# Side-chain swaps in a nanobody against a RelE/StbE family toxin

The target was a bacterial mRNA interferase toxin of the RelE/StbE family, from a type II toxin-antitoxin system.

Target sequence: MWSVDYSAEALRTLARMDRAVAKRLRGKILALARNPLVPNNNVKKLAGIEGYRLRVGDWRIIYTLRHEVLTVVVVRVGHRREIYQ

Starting nanobody, numbered sequentially along the chain: QVQLVESGGGLVQPGGSLRLSCVASGFNFEFSINMYMGWFRQAPGKEREGLSRIKLDGDPTTSYSDSVKGRFTISRDNAKNTVYLQMNSLKPEDTAVYYCARGNSGSLGTLNVNYWGQGTQVTVSS

Backbone model:
């Protein structure tokens, strides 16, 4: 199982959102971290940049993988409209 | 950048107590998942040894090496991004540089450590 770390931006977003939503997103991030390399219909590799997008309902979680320290780094969390832009 | 800064070391008489602190920056204890903080030490001429570890997420699961069990207590304050080591009943053989560490595992081995602090000296002598 991989560890999870967060950017300052991602932490601020999680702190401002509804607690129930944040708890749900953290639960999905935990599930991802159990096996982040396994195919997942809710995960898409980002085009042209390093990273991945995890879909959770109307929310999108942008993350990278640091293989050398087995860590999922959550870079951004946002509504699907916000992440698109 | 992850940084771990230890403090609280010093000179103490046998039987005395010290409390070490480690303030972390560059990551957040409160939101970490499957992440561990620990205390290690290295005496002159010896290899670095693991003393204790504590899980940052969920219930604060702890473990201790046999050499310090019952005398040392690890704890954390996630809101302050800080881990502590309370050292009681100190002996001359506890003299060492003490290091704070972050890793992916509850193991007390050094191979599971991803980041080290700079260390703080503890000297137990009359």
């Amino acid at each position: 199982m991989w560890s999870v770390d967060y950017s300052a931006e991602a932490l601020r977003t999680l702190a401002r959102m509804d607690r129930a939503v944040a708890k749900r997103l953290r639960g999905k991030i935990l599930a991802l971290a159990r096996n982040p390399l396994v195919p997942n219909n809710n995960v898409k590799k980002l085009a042209g940049i390093e990273g991945y997008r995890l879909r959770v309902g109307d929310w999108r979680i942008i993350y990278t993988l640091r293989h050398e320290v087995l860590t999922v780094v959550v870079v951004r969390v946002g509504h699907r409209r916000e992440i698109y832009q | 950048q992850v940084q771990l800064v230890e403090s609280g070391g010093g000179l103490v008489q046998p039987g005395g107590s010290l409390r070490l602190s480690c303030v972390a920056s560059g990551f957040n204890f409160e939101f970490s998942i499957n992440m561990y903080m620990g205390w290690f030490r290295q005496a002159p001429g010896k290899e670095r040894e693991g003393l204790s570890r504590i899980k940052l997420d969920g219930d604060p699961t702890t473990s201790y090496s046999d050499s310090v069990k019952g005398r040392f207590t690890i704890s954390r304050d996630n809101a302050k991004n800080t881990v502590y080591l309370q050292m009681n009943s100190l002996k001359p053989e506890d003299t060492a540089v003490y290091y704070c560490a972050r890793g992916n595992s509850g193991s007390l081995g050094t191979l599971n450590v991803n980041y080290w602090g700079q260390g703080t000296q503890v000297t137990v002598s009359s």

All structures and binding effects described here were predicted by computation, and none was measured in an experiment.

## Variant 1: N34T

The swap N34T, in the nanobody's CDR1 loop, was predicted to diminish binding. It replaced an amide with a shorter, branched side chain bearing a hydroxyl. Neither design could be placed reliably on the toxin, so contacts offered no explanation. The starting design remained the parent, the sequence on which the next swap was made.

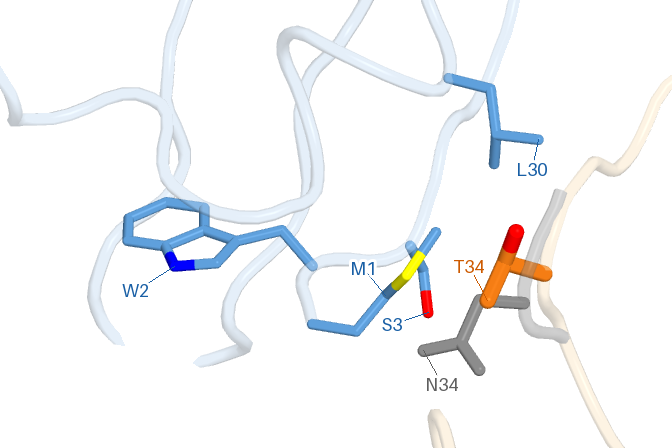
N34T, with the old side chain in gray, the new one in orange, and target residues Met1, Trp2, Ser3 and Leu30 in blue. Here and below, any dashes link polar atoms that lie close in one sampled model; the text counts only contacts that most of the models share.

## Variant 2: N104Y

In CDR3, N104Y was predicted to boost binding. The starting design had lacked a dependable pose, but this variant had one, with Tyr104 resting against the target's Val69. An aromatic ring offers more nonpolar surface than asparagine, which probably suited the valine. This variant became the parent.

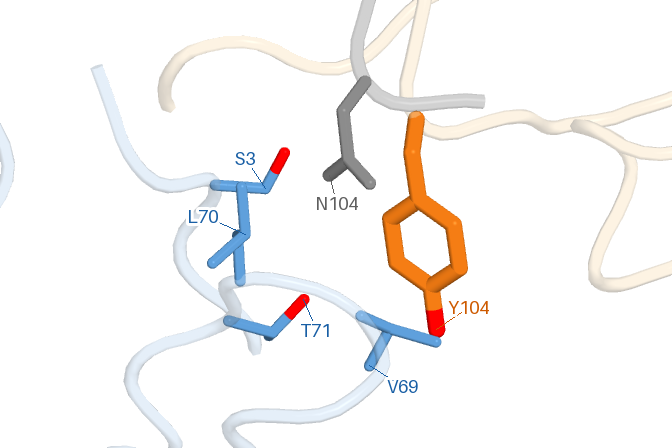
N104Y with target residues Ser3, Val69, Leu70 and Thr71.

## Variant 3: N114D

N114D, also in CDR3, was predicted to diminish binding sharply. Asn114 had made no lasting contact with the toxin, yet with aspartate the pose became uncertain. The added negative charge may have disturbed the loop, although the contacts did not show a cause.

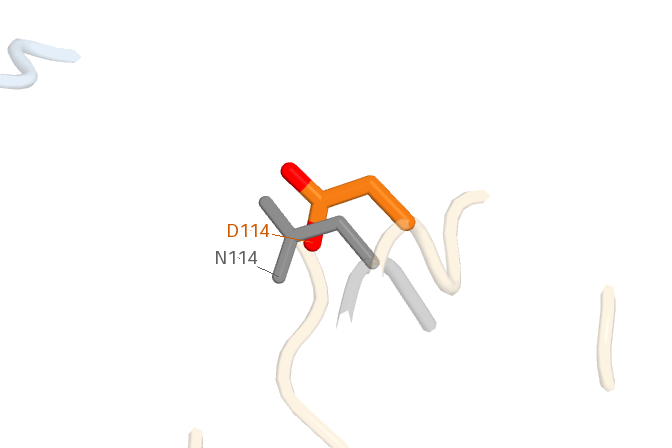
N114D, with no target residue close enough to draw.

## Variant 4: R102N

Predicted binding was greatly diminished by the CDR3 swap R102N. In the parent, Arg102 formed a salt bridge with the target's Asp5. Asparagine is shorter and neutral, so losing that charge pairing was a likely reason the variant had no clear placement.

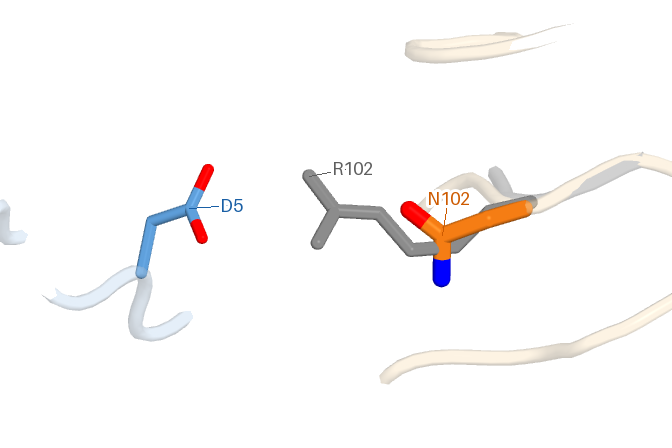
R102N laid onto the parent's pose, with target residue Asp5.

## Variant 5: E30M

The CDR1 swap E30M was predicted to diminish binding. The backbone of Glu30 had hydrogen-bonded to the target's Arg26, whereas the methionine variant lacked a reliable pose. Methionine has the same backbone atoms, so that bond alone did not explain the loss. Glutamate's negative charge may have helped near the arginine.

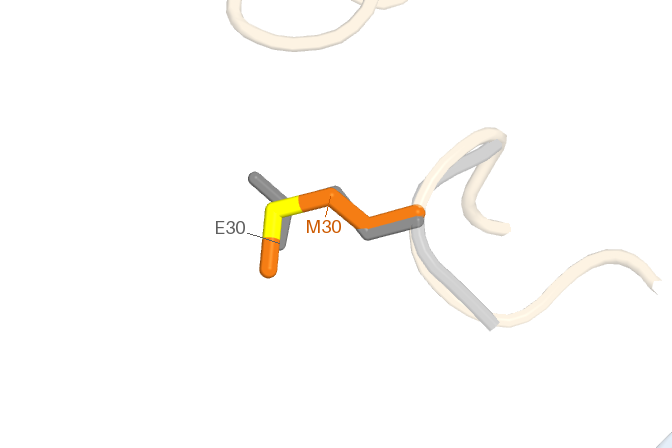
E30M, with no target residue near enough to appear.

## Variant 6: M37V

M37V, in CDR1, left predicted binding essentially unchanged. Neither the flexible methionine nor the compact valine touched the toxin consistently, which fitted the neutral result. The parent still carried only N104Y.

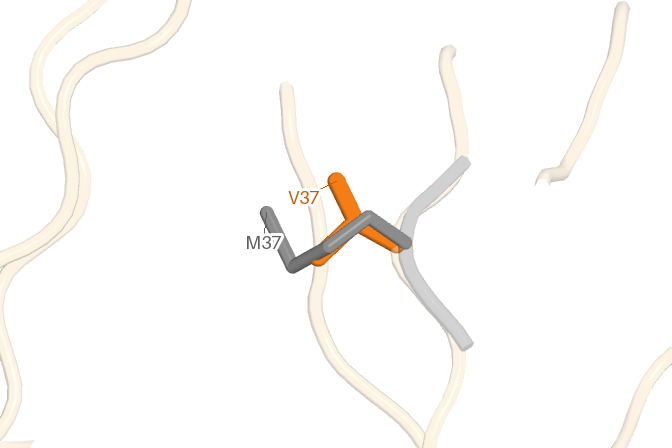
M37V, with no target residue within drawing distance.

## Variant 7: F31L

Exchanging a CDR1 ring for an aliphatic side chain, F31L, was predicted to diminish binding. Phe31 had lain against the target's Tyr6 and Leu14 while its backbone hydrogen-bonded to Tyr6. With leucine, the pose was no longer well defined. Hydrophobicity alone seemed insufficient here, and the broad, flat ring probably fitted these neighbours better.

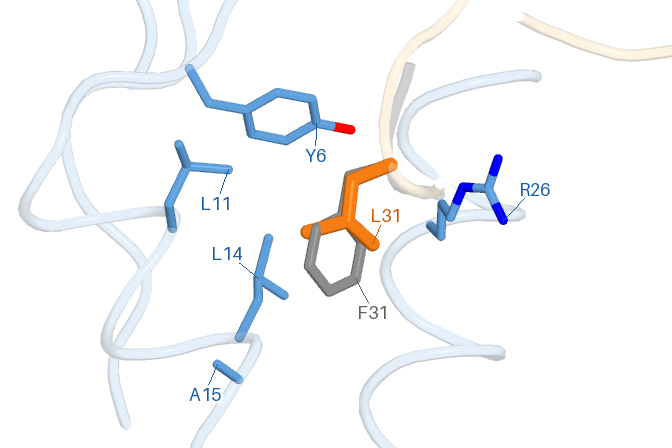
F31L with target residues Tyr6, Leu11, Leu14, Ala15 and Arg26.

## Variant 8: M35Y

M35Y, further along CDR1, was predicted to diminish binding severely. Met35 had packed against Ser3 on a target strand, and the tyrosine variant could not be positioned with confidence. Methionine can bend to follow a surface, whereas a rigid ring may have been too bulky for this spot.

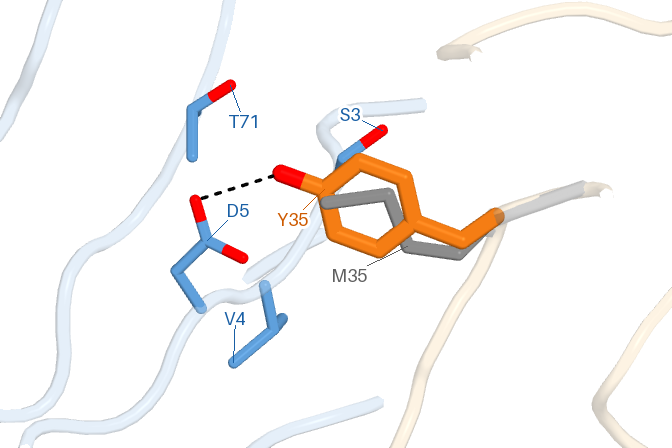
M35Y with target residues Ser3, Val4, Asp5 and Thr71.

## Variant 9: N28I

The CDR1 swap N28I boosted predicted binding. Asn28 had only grazed Leu11 on a target helix, but Ile28 packed against it, plausibly because a branched hydrocarbon matches leucine better than a polar amide does.

Contacts also shifted elsewhere. The nanobody's Phe31 gained packing with the target's Ala22 and Arg26, and Asp57 in CDR2 formed a salt bridge with that arginine, while the nanobody's Ser32 lost its backbone hydrogen bond to it. The new parent carried N28I and N104Y.

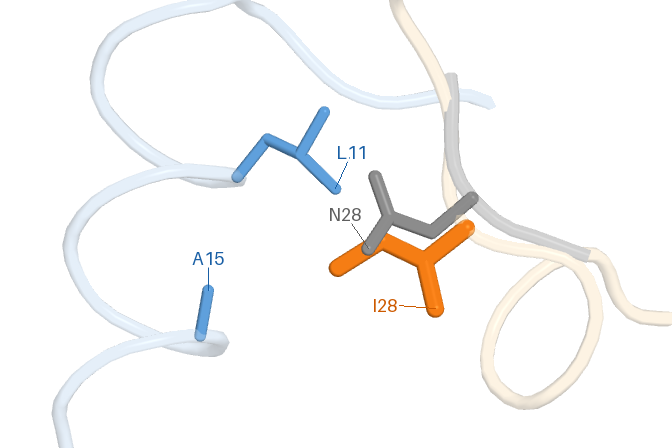
N28I with target residues Leu11 and Ala15.

## Variant 10: I33M

With I33M in CDR1, binding was predicted to diminish greatly. Ile33 had nestled among the target's Val4, Arg26, Ile29 and Leu30, between a strand and a helix, and shared a main-chain hydrogen bond with Val4. The methionine variant had no trustworthy pose. Both side chains are hydrophobic, so isoleucine's compact, branched shape was probably what mattered.

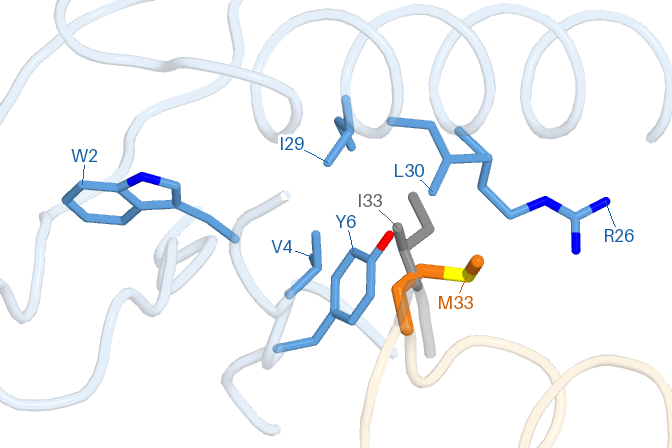
I33M with target residues Trp2, Val4, Tyr6, Arg26, Ile29 and Leu30.

## Variant 11: E30A

Trimming the CDR1 glutamate with E30A was predicted to diminish binding. Ala30 kept the backbone hydrogen bond to the target's Arg26. However, the nanobody's Phe31 lost its packing on the target's Ala22, and its Asp57 lost the salt bridge to Arg26. Together with E30M, this suggested that the acidic side chain helped support the surrounding interface.

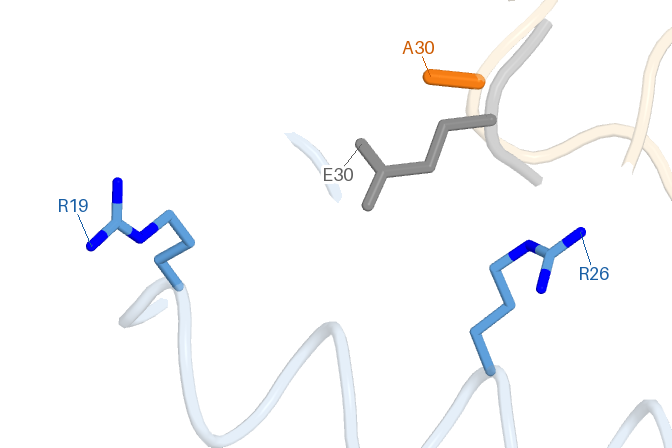
E30A with target residues Arg19 and Arg26.

## Variant 12: N114D

Repeated on the parent containing Ile28, N114D was again predicted to diminish binding steeply. As before, Asn114 had no persistent target contact, and the aspartate variant had no dependable placement. The repeat pointed to an indirect cost of aspartate here, but left its mechanism unexplained.

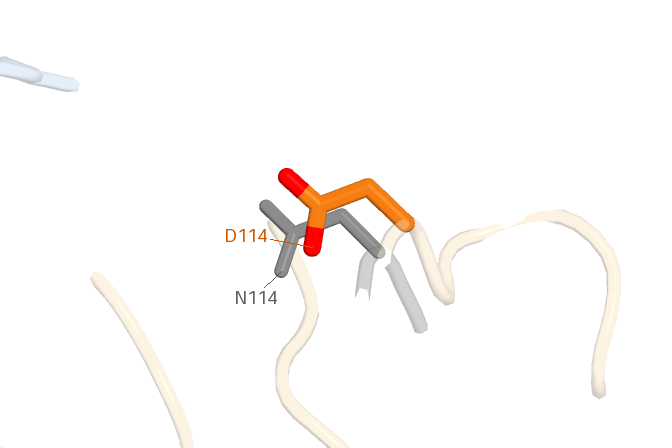
N114D, with no target residue close enough to show.

## Variant 13: I28E

I28E, in CDR1, was predicted to diminish binding by a wide margin. Ile28 had rested on the target's Leu11, while Glu28 found no stable partner on the toxin. A carboxylate prefers water or a polar partner, so it was probably a poor match for this nonpolar patch.

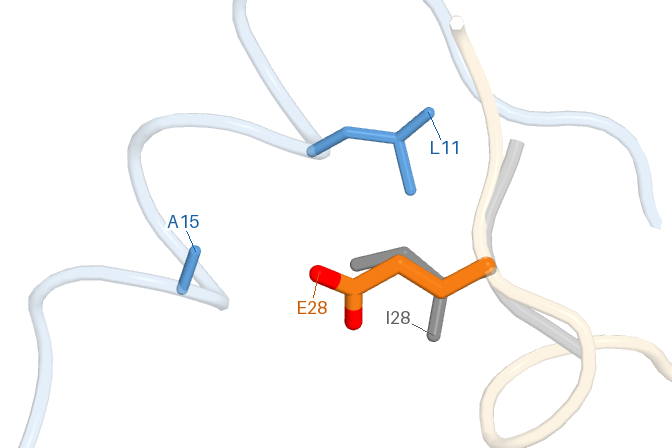
I28E with target residues Leu11 and Ala15.

## Variant 14: I28Y

At the same position, I28Y diminished predicted binding. Tyr28 only brushed the target's Leu11 and Ala15. The nanobody's Ser32 regained its backbone hydrogen bond to the target's Arg26, and Tyr104 reached the target's Thr71, but the salt bridge from the nanobody's Asp57 disappeared. Compared with asparagine, glutamate and tyrosine, isoleucine seemed to offer the best mix of nonpolar surface and fit, and it stayed.

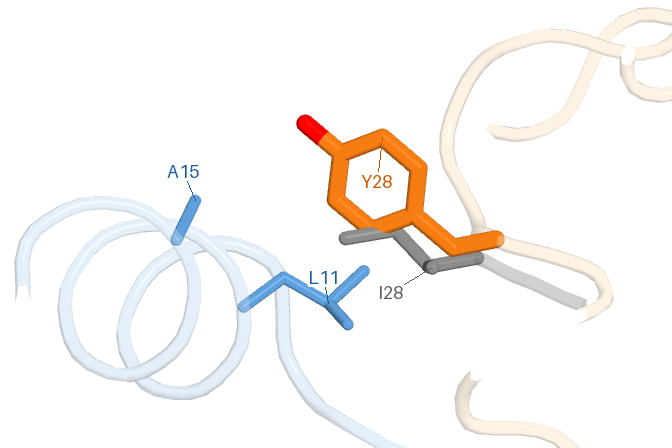
I28Y with target residues Leu11 and Ala15.

## Variant 15: M37V

Made this time on the parent carrying N28I and N104Y, M37V was predicted to boost binding. Neither Met37 nor Val37 held a steady contact with the toxin, so the interface did not explain the gain. Valine may have supported CDR1 in a way that mattered only once Ile28 was present. The swap was kept, showing that a change that is neutral in one parent can be worth revisiting in another.

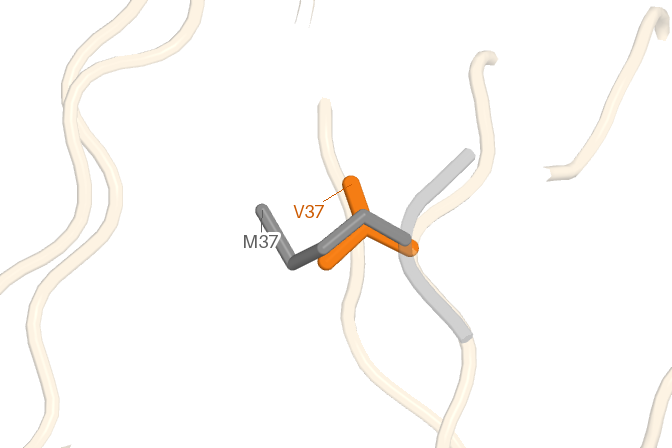
M37V, with no target residue near enough to draw.

## Variant 16: N34F

N34F, in CDR1, was predicted to diminish binding drastically. Asn34 had packed against the target's Met1 and Ser3, hydrogen-bonding to the Met1 backbone and, through its own backbone, to Ser3. The phenylalanine variant could not be placed reliably. Since threonine had also fared worse in the starting design, asparagine's particular reach and hydrogen-bonding amide probably both counted. The swap was dropped.

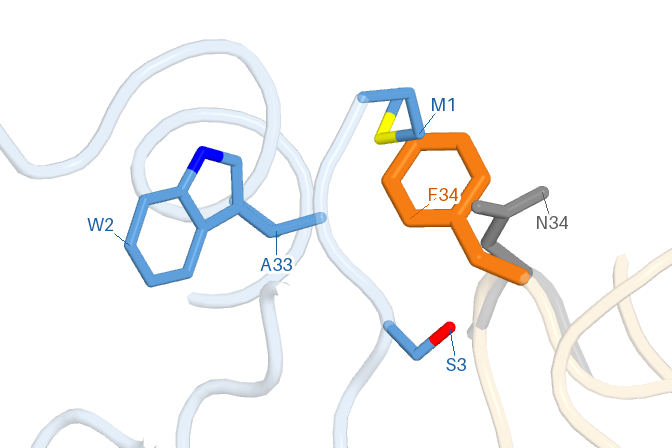
N34F laid onto the parent's pose, with target residues Met1, Trp2, Ser3 and Ala33.

## The resulting design: N28I, M37V and N104Y

The best design combined N28I, M37V and N104Y. Together they were predicted to boost binding greatly over the start, although the interface was modelled with only moderate confidence.

Final sequence: QVQLVESGGGLVQPGGSLRLSCVASGFIFEFSINMYVGWFRQAPGKEREGLSRIKLDGDPTTSYSDSVKGRFTISRDNAKNTVYLQMNSLKPEDTAVYYCARGYSGSLGTLNVNYWGQGTQVTVSS

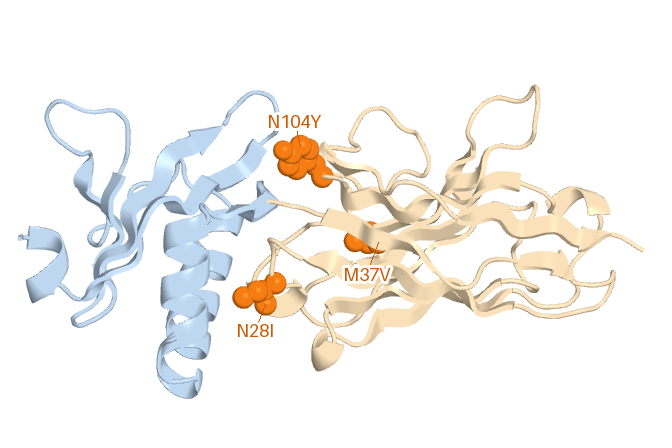
The whole final complex, with the target in pale blue, the nanobody in pale orange, and side chains that differ from the start as orange spheres.

## What this target wanted from a binder

The predictions favored an interface carried mainly by CDR1, with hydrophobic side chains of specific shapes. Branched Ile28 suited the target's Leu11, aromatic Phe31 covered its Tyr6, Leu14, Ala22 and Arg26, and Ile33 fitted among its Val4, Arg26, Ile29 and Leu30. Along the toxin's N-terminal stretch, the models preferred the small amide of Asn34 and the flexible chain of Met35.

Around that core, they favored complementary charges, with the nanobody's Asp57 opposite the target's Arg26 and its Arg102 opposite the target's Asp5. They also favored the ring of Tyr104 over the target's Val69 and Thr71. Glu30, Val37 and Asn114 in the nanobody were preferred for less direct reasons, and Val37 only alongside Ile28.

The predictions argued against polar or bulky replacements for Ile28, aromatic rings at binder positions 34 and 35, removing the charge at 30 or 102, and adding a negative charge at 114. Even conservative hydrophobic swaps at 31 and 33 were disfavored, suggesting that a binder had to match this surface in shape as well as chemistry.